# Heavy- and light-chain replacements in an antibody Fv against a bacterial rhodanese-domain protein

The target here is a rhodanese domain-containing protein from an unclassified Bacteroidota bacterium, and the sequence shown may be only one domain of it. The binder is an antibody Fv, a heavy-chain and a light-chain variable domain. All structures and binding effects below were computed, not measured.

Target sequence: MIYDKIITPLQLKKKIANEDELFIIDTRENTSFLKPIDSAIRLPASKIMEKLDTLPKEKPIILYCSHGVDSFFLMNILITEYGYTDVYSLKSGLEGWHKFIEKGAQ

Starting binder: VH: EVQLVESGGGLVQPGGSLRLSCAASGYIDDSGSIHWVRQAPGKGLEWIGGIDELDGKAIFSPKFKGRFTISADTSKNTAYLQMNSLRAEDTAVYYCARFLYEEMQTYWGQGTLVTVSS VL: DIQMTQSPSSLSASVGDRVTITCRASSSQKLALYHWYQQKPGKAPKLLIYSTRGLQSGVPSRFSGSRSGTDFTLTISSLQPEDFATYYCQQGYHFSKTATFGQGTKVEIK

The predicted pose of the binder on its target:
């Protein structure tokens, strides 16, 4: 089910902490406002379909954008039309991530 | 349980104007866009345009750009369709629909009838 | 500017029949999702199938969706009396910046 692939910041933190190789993709078209997640590779949603051959098949792929909307639709497309099975979208996007990290730093 | 209620339909003369409202209620932990879709008697569904709840930007089908405008008042959870220079062919039931981003869910109102006649 | 062309425009079938409705997109869009709606007389449309093949909550398993290239198919495996309705395909709004509907297929029960 595609809804099982929407992950929270806590779930992402746990995936990062497991030291598994994650392929984290920043899908924002414009990145000037918020700092990306460390180790993320930038691949805008408008360009990712041209670059499908560059995406790993054997590693979890984590998609995010500013609010989680673009990344969710892109995840849905990859799963339903392009056969991906280990692709996730970060709930509430980068804004949700920064809020989560800020609260955890207190 | 999201609910949408259209209002503002009725009889209007050709060349006239009318503003439809779409009031949304019910809690949802998701964002979306509000769209207007019309259906002339005996005809299919025709998308007019939509407005994104996050950035407030409206996008229109090329057919309706210029005569119709879409706006929203987020403090009232209400979207509006302003229709100007109405013609007989604009006679239709007008639906609003909310397309959710993260749940792949749509909610529809029951529609409001607009009749353009002398 | 994309067009969604449905066929047939109408059909009649008996209870228990397998019914197939086809929708063709005028061009291939890589950043688009495709959906199916059911509309009964006097009612608003209801989302039936999302993202080509996903069943919406509460939709019976006799409904299914599939895709081959730009051709999308809605199938009702065993038609029931409550399935009398008009069915629409739609290219979704988000990335495409359009929400184009097909012209509809009316299913009549004999």
């Amino acid at each position: 089910m595609i809804y099982d692939k929407i992950i929270t910041p806590l779930q992402l933190k746990k995936k990062i902490a497991n030291e598994d190789e994650l392929f984290i993709i920043d899908t924002r078209e414009n990145t000037s406002f918020l700092k990306p997640i460390d180790s993320a590779i930038r691949l805008p949603a408008s360009k990712i379909m041209e670059k499908l051959d560059t995406l790993p098949k054997e590693k979890p792929i984590i998609l995010y954008c500013s609010h989680g909307v673009d990344s969710f639709f892109l995840m849905n497309i990859l799963i339903t039309e392009y056969g991906y099975t280990d692709v996730y979208s970060l709930k509430s996007g980068l804004e949700g991530w920064h809020k989560f990290i800020e609260k955890g730093a207190q | 349980e999201v609910q949408l209620v259209e209002s503002g339909g009725g009889l209007v003369q050709p060349g006239g104007s009318l503003r439809l409202s779409c009031a949304a209620s019910g809690y949802i932990d998701d964002s979306g866009s509000i769209h207007w879709v019309r259906q002339a008697p005996g005809k299919g569904l025709e998308w007019i345009g939509g407005i994104d709840e996050l950035d407030g930007k409206a996008i229109f089908s090329p057919k309706f750009k210029g005569r119709f405008t879409i706006s929203a008042d987020t403090s009232k959870n209400t979207a509006y369709l302003q229709m100007n220079s109405l013609r007989a062919e604009d006679t239709a039931v007008y639906y609003c629909a909310r397309f959710l981003y993260e749940e792949m869910q749509t909610y529809w109102g029951q529609g409001t009838l607009v009749t353009v006649s002398s | 500017d994309i067009q969604m062309t449905q066929s047939p425009s109408s059909l009649s079938a008996s209870v228990g029949d397998r019914v197939t409705i086809t929708c063709r997109a005028s061009s291939s869009q890589k950043l688009a999702l495709y959906h199916w709606y059911q509309q009964k007389p006097g009612k608003a449309p209801k989302l039936l199938i999302y993202s080509t093949r996903g069943l919406q909550s509460g939709v019976p398993s006799r409904f299914s969706g599939s895709r081959s290239g730009t051709d999308f198919t809605l199938t009702i495996s065993s038609l029931q009396p409550e399935d009398f309705a008009t069915y629409y395909c739609q290219q979704g709004y988000h990335f495409s910046k359009t929400a184009t509907f097909g012209q509809g297929t009316k299913v009549e029960i004999k």

Residues are numbered sequentially along each chain as shown, not by an antibody scheme.

In the starting model, the Fv sat on a largely helical face of the target. On the heavy-chain side, Leu54 lay against target His67, Tyr101 against Val69 and Phe73, and Met104 against Phe72 and Phe73. Glu102 touched Phe72 and formed a salt bridge with Lys91, while the backbone of Glu103 hydrogen-bonded to Tyr3.

The light-chain covered the rest. Lys30 and Leu31 met target Met49, Leu33 reached Phe73, Asn76 and Ile77, and Tyr50 touched Ile2. Ser51 hydrogen-bonded to Asn76, Thr52 to Glu81, and the Arg53 side chain to the backbone of Thr80. Arg67 paired with Glu81. His94 contacted Val69, Asp70 and Phe73, with a hydrogen bond to Asp70, and Phe95 reached Ala45, Asp70, Phe73, Leu74 and Ile77.

Each mutant was built on the best design so far and compared with it.

## Heavy-chain E102D with light-chain L31I

This mutant shortened one acidic side chain and reshaped one aliphatic one. Heavy-chain Glu102 had touched target Phe72 and paired with Lys91; light-chain Leu31 had rested on Met49.

Verdict: a badly impaired binder, by prediction, so the starting design stayed in place. The model gave no placement reliable enough to read new contacts for either residue. Asp keeps the negative charge but is shorter than Glu, so it may have reached Lys91 less well. The share owed to L31I can't be separated.

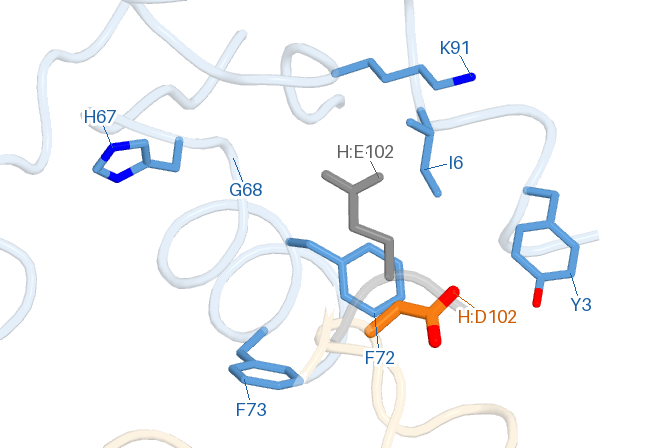
Close-up of heavy-chain E102D with target Phe72, Phe73 and Lys91 among the residues drawn; the old side chain is gray, the new one orange and the target blue. The close-ups each come from a single predicted structure, whose polar contacts are dashed; only those that persist from model to model count as bonds in the text.

## Light-chain G92V

Light-chain Gly92, in CDR-L3, had no steady contact with the target. The replacement gave this position a small, branched, nonpolar side chain.

Recognition of the target was predicted to be improved over the best design so far, and G92V was carried forward. Val92 now rested on target Phe73, a likely source of the gain, since both side chains are nonpolar. Neighbors shifted too: light-chain Phe95 picked up Glu29 and Ser46 but let go of Asp70, heavy-chain Glu102 made side-chain contact with Lys91, heavy-chain Tyr101 left Phe73, and light-chain His94 lost its hydrogen bond to Asp70.

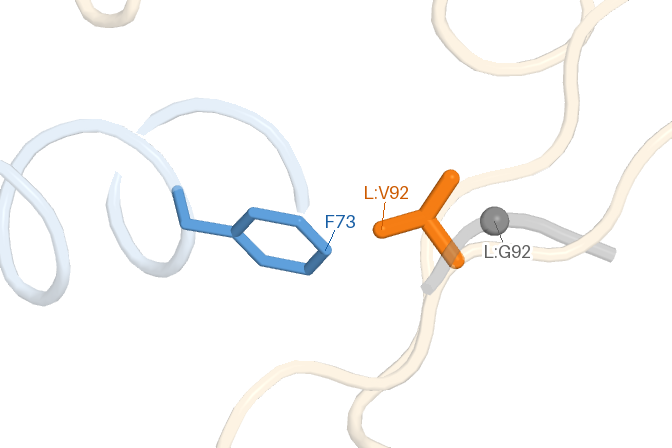
Close-up of light-chain G92V beside target Phe73.

## Light-chain L33I with F95L

Both replacements were in the light-chain. Leu33 had contacted target Phe73, Asn76 and Ile77, and Phe95 had contacted Glu29, Ala45 and Ser46.

The predicted outcome of L33I with F95L was a plain loss of binding, and neither was kept. Ile33 held all three of its predecessor's contacts, whereas Leu95 kept only Ser46. Elsewhere, Leu31 gained Ile77 and Tyr50 lost Ile2. Leu is smaller than Phe and not aromatic, so poorer filling at position 95 is a reasonable inference, but the pair was never split.

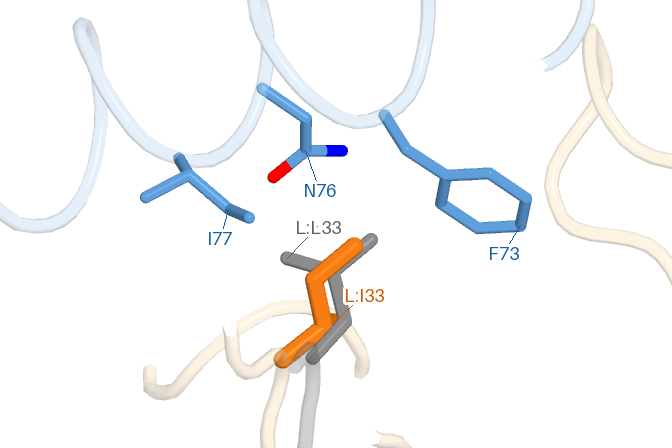
Close-up of light-chain L33I with target Phe73, Asn76 and Ile77.

## Heavy-chain E103T with light-chain Y93D

In the best design so far, heavy-chain Glu103 made only marginal contact with target Tyr3 and Phe72, and light-chain Tyr93 only grazed Phe73. One replacement removed a charge, and the other introduced one.

The pair was evaluated for its effect on binding, and the computed call was neutral; the best design so far was left unchanged. Thr103 formed a backbone hydrogen bond to Tyr3, and Asp93 had no steady contact. Lost contacts, such as Tyr50 on Ile2, were offset by new ones, such as Leu31 on Leu74. Since neither original side chain was doing much at the interface, a flat result is unsurprising, though two opposing effects could also have canceled.

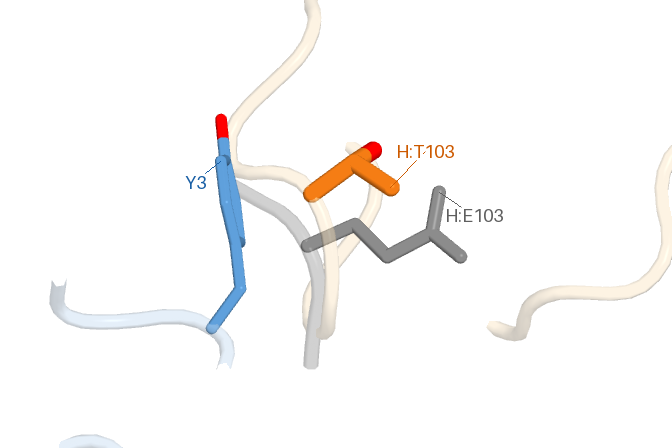
Close-up of heavy-chain E103T with target Tyr3.

## Light-chain S51Y

Light-chain Ser51, in CDR-L2, hydrogen-bonded to target Asn76 and touched Thr80. The replacement put a large aromatic ring where a small polar side chain had been.

The S51Y mutant showed greatly reduced predicted binding, and Ser51 was retained. No dependable placement emerged for Tyr51, so its contacts can't be described. The likeliest reason is size: a spot occupied by Ser may have had no room for Tyr.

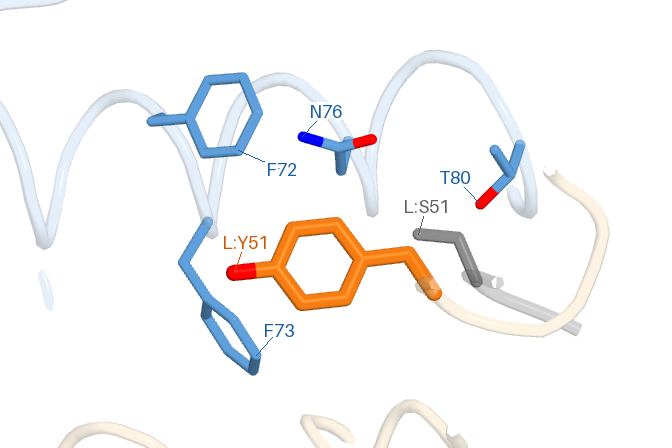
Close-up of light-chain S51Y with target Phe72, Phe73, Asn76 and Thr80.

## Light-chain H94F

Light-chain His94 touched target Ala45, Asp70 and Phe73. Its earlier hydrogen bond to Asp70 was already absent from the best design so far, so this replacement traded a polar ring for a nonpolar one without giving up that bond.

Verdict: a much improved binder, by prediction, and H94F joined G92V in the best design so far. Phe94 kept all three contacts and added Leu74. Around it, heavy-chain Met104 gained Asn76 and light-chain Leu31 gained Ile77, while light-chain Phe95 lost Glu29. The probable reason is that a nonpolar aromatic ring suits Ala45, Phe73 and Leu74 better than His does.

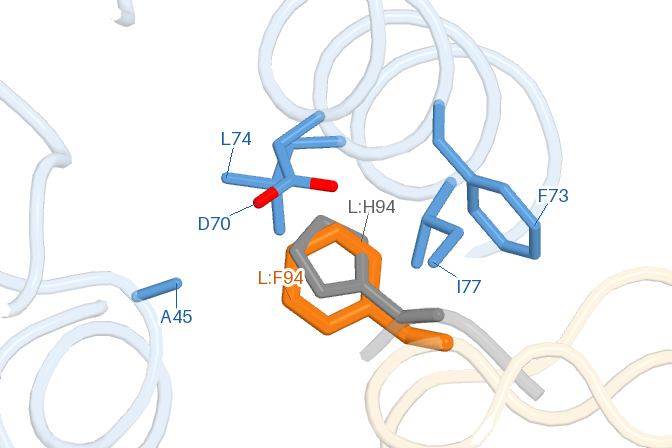
Close-up of light-chain H94F with target Ala45, Asp70, Phe73, Leu74 and Ile77.

## Light-chain F95Q

Light-chain Phe95 now contacted target Ala45 and Ser46. Gln is polar and lacks the ring.

Recognition of the target was predicted to be poorer than in the best design so far, and Phe95 stayed. Gln95 only brushed Ser46, and heavy-chain Met104 lost its contact with Asn76. Replacing a large nonpolar ring with a polar chain probably cost the packing against Ala45.

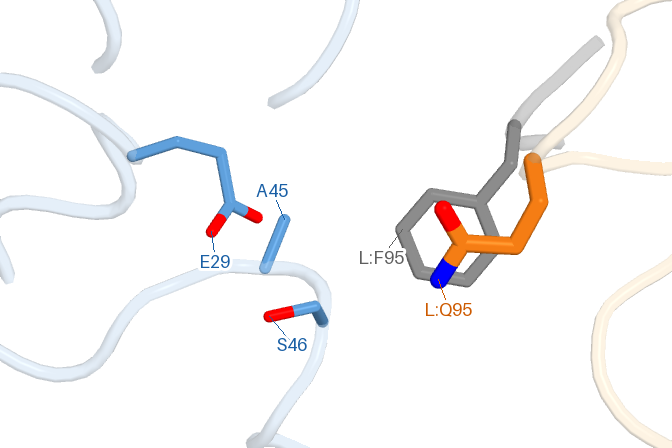
Close-up of light-chain F95Q with target Glu29, Ala45 and Ser46.

## Light-chain F95T

The same Phe95, with the same contacts to target Ala45 and Ser46, was next replaced by Thr, which is smaller and carries a hydroxyl.

The predicted outcome of F95T was a loss of binding, so this mutant was also set aside. Thr95 had no steady contact with the target, and the Met104 contact with Asn76 was again missing. Thr is probably too small to replace what the Phe ring covered.

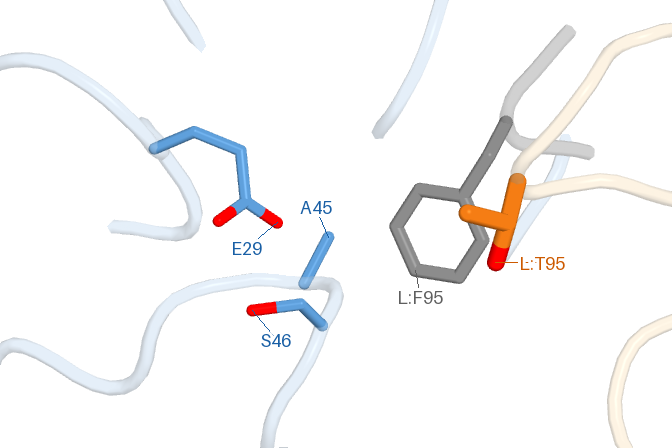
Close-up of light-chain F95T with target Glu29, Ala45 and Ser46.

## Heavy-chain Y101E with light-chain F95S

Heavy-chain Tyr101 rested on target Val69, and light-chain Phe95 on Ala45 and Ser46. This mutant replaced the first with an acidic residue and the second with a very small polar one.

The pair was evaluated for its effect on binding, and the computed call was strongly unfavorable; neither replacement was carried forward. Glu101 still touched Val69, but Ser95 had no steady contact, and Met104 lost Asn76. Loss of the Phe95 ring probably contributed, as Gln and Thr there were also predicted to weaken binding. How much Y101E added is unknown.

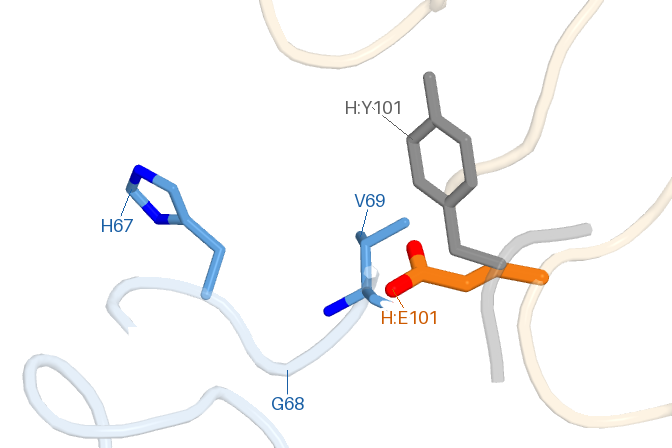
Close-up of heavy-chain Y101E with target His67, Gly68 and Val69.

## Heavy-chain M104Q

Heavy-chain Met104 lay against target Phe72 and Asn76, and its backbone hydrogen-bonded to Tyr3. Gln is of similar length but polar.

The M104Q mutant showed essentially unchanged predicted binding, and Met104 remained. Gln104 kept Phe72 but lost Asn76 and the backbone hydrogen bond. Other heavy-chain contacts rearranged: Leu54 gained Val69, Asp55 gained His67 and Phe99 gained Phe72, while Tyr101 lost Val69 and Glu102 lost Gly68 and Lys91. These gains and losses may have balanced out.

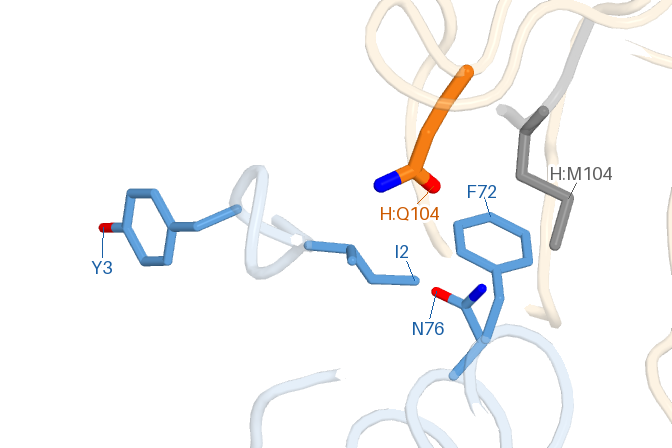
Close-up of heavy-chain M104Q with target Ile2, Tyr3, Phe72 and Asn76.

## Heavy-chain D29Y with L100P

Both replacements were in the heavy-chain, Asp29 in CDR-H1 and Leu100 in CDR-H3. Neither original residue had a steady contact with the target.

Verdict: an improved binder, by prediction, and both replacements entered the best design so far. Tyr29 and Pro100 made no steady contact either, so the contacts don't explain the gain. Nor can it be assigned to one replacement or the other.

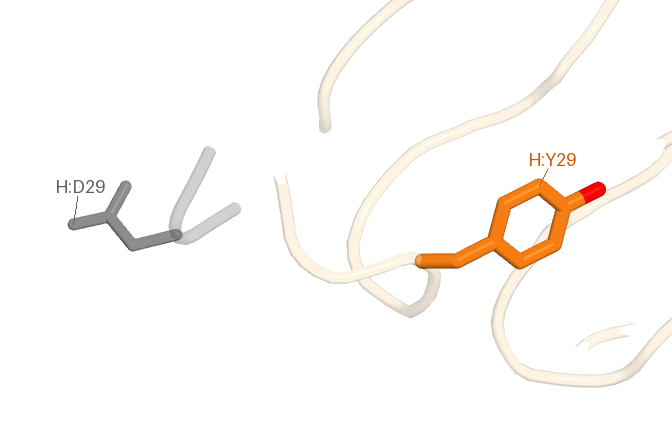
Close-up of heavy-chain D29Y, with the old binder laid onto the new pose and no target residue near enough to be drawn.

## Heavy-chain E102Y with light-chain R53N

Heavy-chain Glu102 touched target Gly68, Phe72 and Lys91, and its side chain hydrogen-bonded to the backbone of Ser92. The light-chain Arg53 side chain hydrogen-bonded to the backbone of Thr80.

Recognition of the target was predicted to be far poorer than in the best design so far, which was kept. Tyr102 moved to Val69, giving up all of Glu102's contacts, and Asn53 barely met Thr80. Tyr101 gained Phe73 and a hydrogen bond to Asp70, but light-chain Lys97 lost Phe73. Tyr lacks the negative charge that suits Lys91, which may be part of the reason; the weakened Arg53 contact may be another.

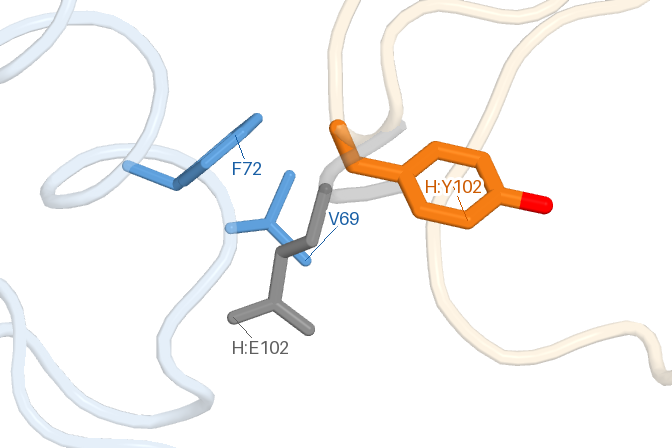
Close-up of heavy-chain E102Y with target Val69 and Phe72, the old binder laid onto the new pose.

## Light-chain A99Y

Light-chain Ala99 sits in CDR-L3 and had no steady contact with the target. The replacement added a large aromatic side chain.

The predicted outcome of A99Y was a loss of binding, and Ala99 was kept. Tyr99 made no steady contact itself, but nearby Lys97 lost its contact with target Phe73. The added bulk may have disturbed the loop, although the contacts give only this indirect hint.

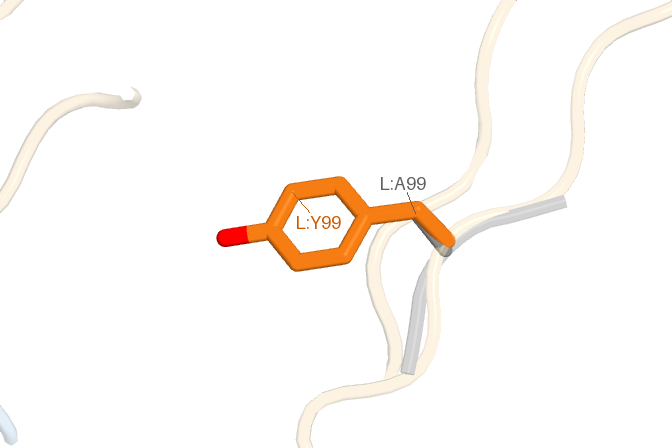
Close-up of light-chain A99Y, with no target residue near enough to be drawn.

## Light-chain V92I

Light-chain Val92, introduced earlier, rested on target Phe73. Ile is one carbon larger and equally nonpolar.

V92I was evaluated for its effect on binding, and the computed call was neutral, so Val92 stayed. Ile92 made the same contact with Phe73. The two side chains are similar enough that this position probably accepts either.

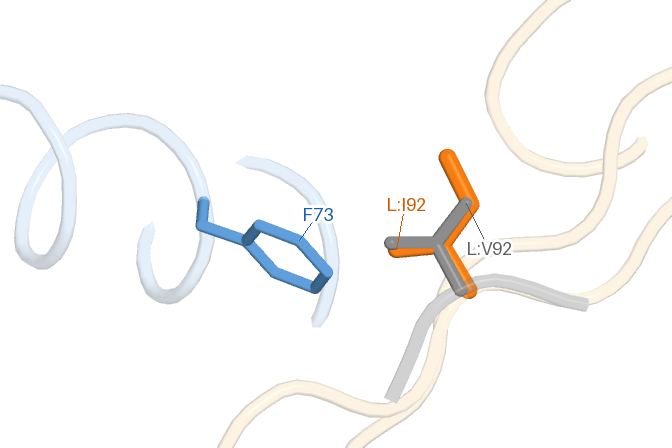
Close-up of light-chain V92I beside target Phe73.

## Heavy-chain E102Y with light-chain R53S

E102Y came up again, this time with Ser at light-chain position 53. As before, Glu102 contacted target Gly68, Phe72, Lys91 and the backbone of Ser92, and Arg53 hydrogen-bonded to the backbone of Thr80.

This mutant showed greatly reduced predicted binding, and the best design so far was unchanged. Tyr102 again touched only Val69, and Ser53 had no steady contact. Leu31 gained Ile48, but heavy-chain Leu54 lost His67. The loss of Glu102's charge remains a plausible reason, but Arg53 was replaced both times, so the two effects stay entangled.

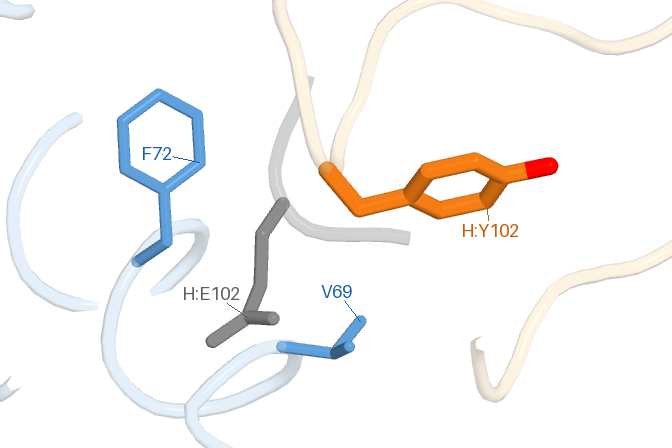
Close-up of heavy-chain E102Y, from the mutant also carrying R53S, with target Val69 and Phe72 and the old binder laid onto the new pose.

## Heavy-chain Y101W with light-chain F94P

Heavy-chain Tyr101 rested on target Val69, and light-chain Phe94 on Ala45, Asp70, Phe73 and Leu74. One replacement enlarged an aromatic side chain; the other removed one.

Verdict: an impaired binder, by prediction, and neither replacement was adopted. Trp101 kept Val69 and added His67, but Pro94 retained only Phe73. Phe95 shifted toward Asp70 and Leu74, losing Ser46, while Leu31 lost Ile77 and Val92 lost Phe73. The missing ring at position 94 is the likelier problem, though Y101W was not tested alone.

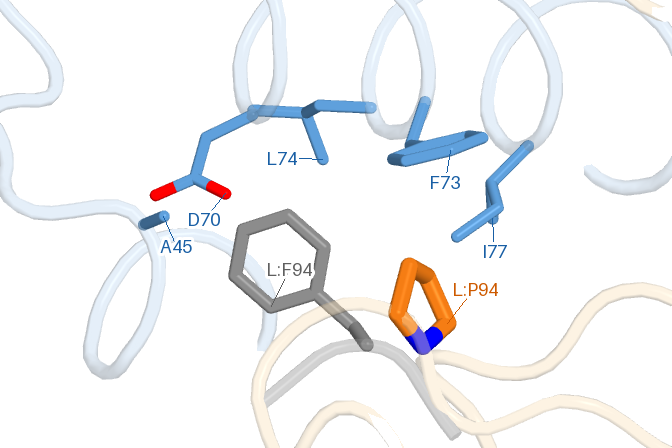
Close-up of light-chain F94P with target Ala45, Asp70, Phe73, Leu74 and Ile77.

## The overall best design

The overall best design carried light-chain G92V and H94F plus heavy-chain D29Y and L100P, and was predicted to bind far better than the starting design.

Final binder: VH: EVQLVESGGGLVQPGGSLRLSCAASGYIYDSGSIHWVRQAPGKGLEWIGGIDELDGKAIFSPKFKGRFTISADTSKNTAYLQMNSLRAEDTAVYYCARFPYEEMQTYWGQGTLVTVSS VL: DIQMTQSPSSLSASVGDRVTITCRASSSQKLALYHWYQQKPGKAPKLLIYSTRGLQSGVPSRFSGSRSGTDFTLTISSLQPEDFATYYCQQVYFFSKTATFGQGTKVEIK

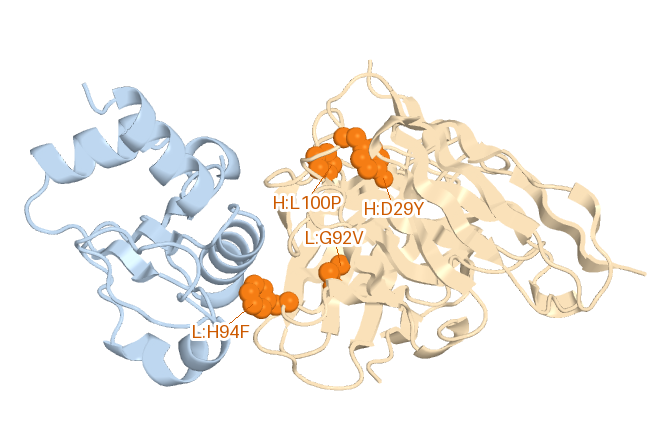
The whole final complex, with the target pale blue, the binder pale orange and the side chains that differ from the start shown as orange spheres.

## What this target wants from a binder

The predictions favor a nonpolar light-chain CDR-L3 against the target's helical surface around Ala45, Phe73 and Leu74. Position 94 favored Phe over His, and Pro did poorly there, though alongside Y101W. Position 95 favored Phe: Gln and Thr each weakened predicted binding alone, and Leu and Ser did so in pairs. Position 92 favored Val over Gly, with Ile equivalent.

Small side chains were favored at light-chain positions 51 and 99, where Tyr was predicted to hurt. At heavy-chain position 102, Glu looks worth keeping near Lys91 and Ser92; Asp and Tyr both fared badly, but always with a second replacement. Keeping light-chain Arg53 is also prudent, though its own contribution was never isolated.

Heavy-chain position 104 tolerated Met or Gln, so it offers some freedom. The D29Y and L100P pair is worth keeping together, with the caution that its benefit is unexplained. What to avoid, on these predictions, is polar or undersized replacements at light-chain position 95 and added bulk at positions 51 and 99.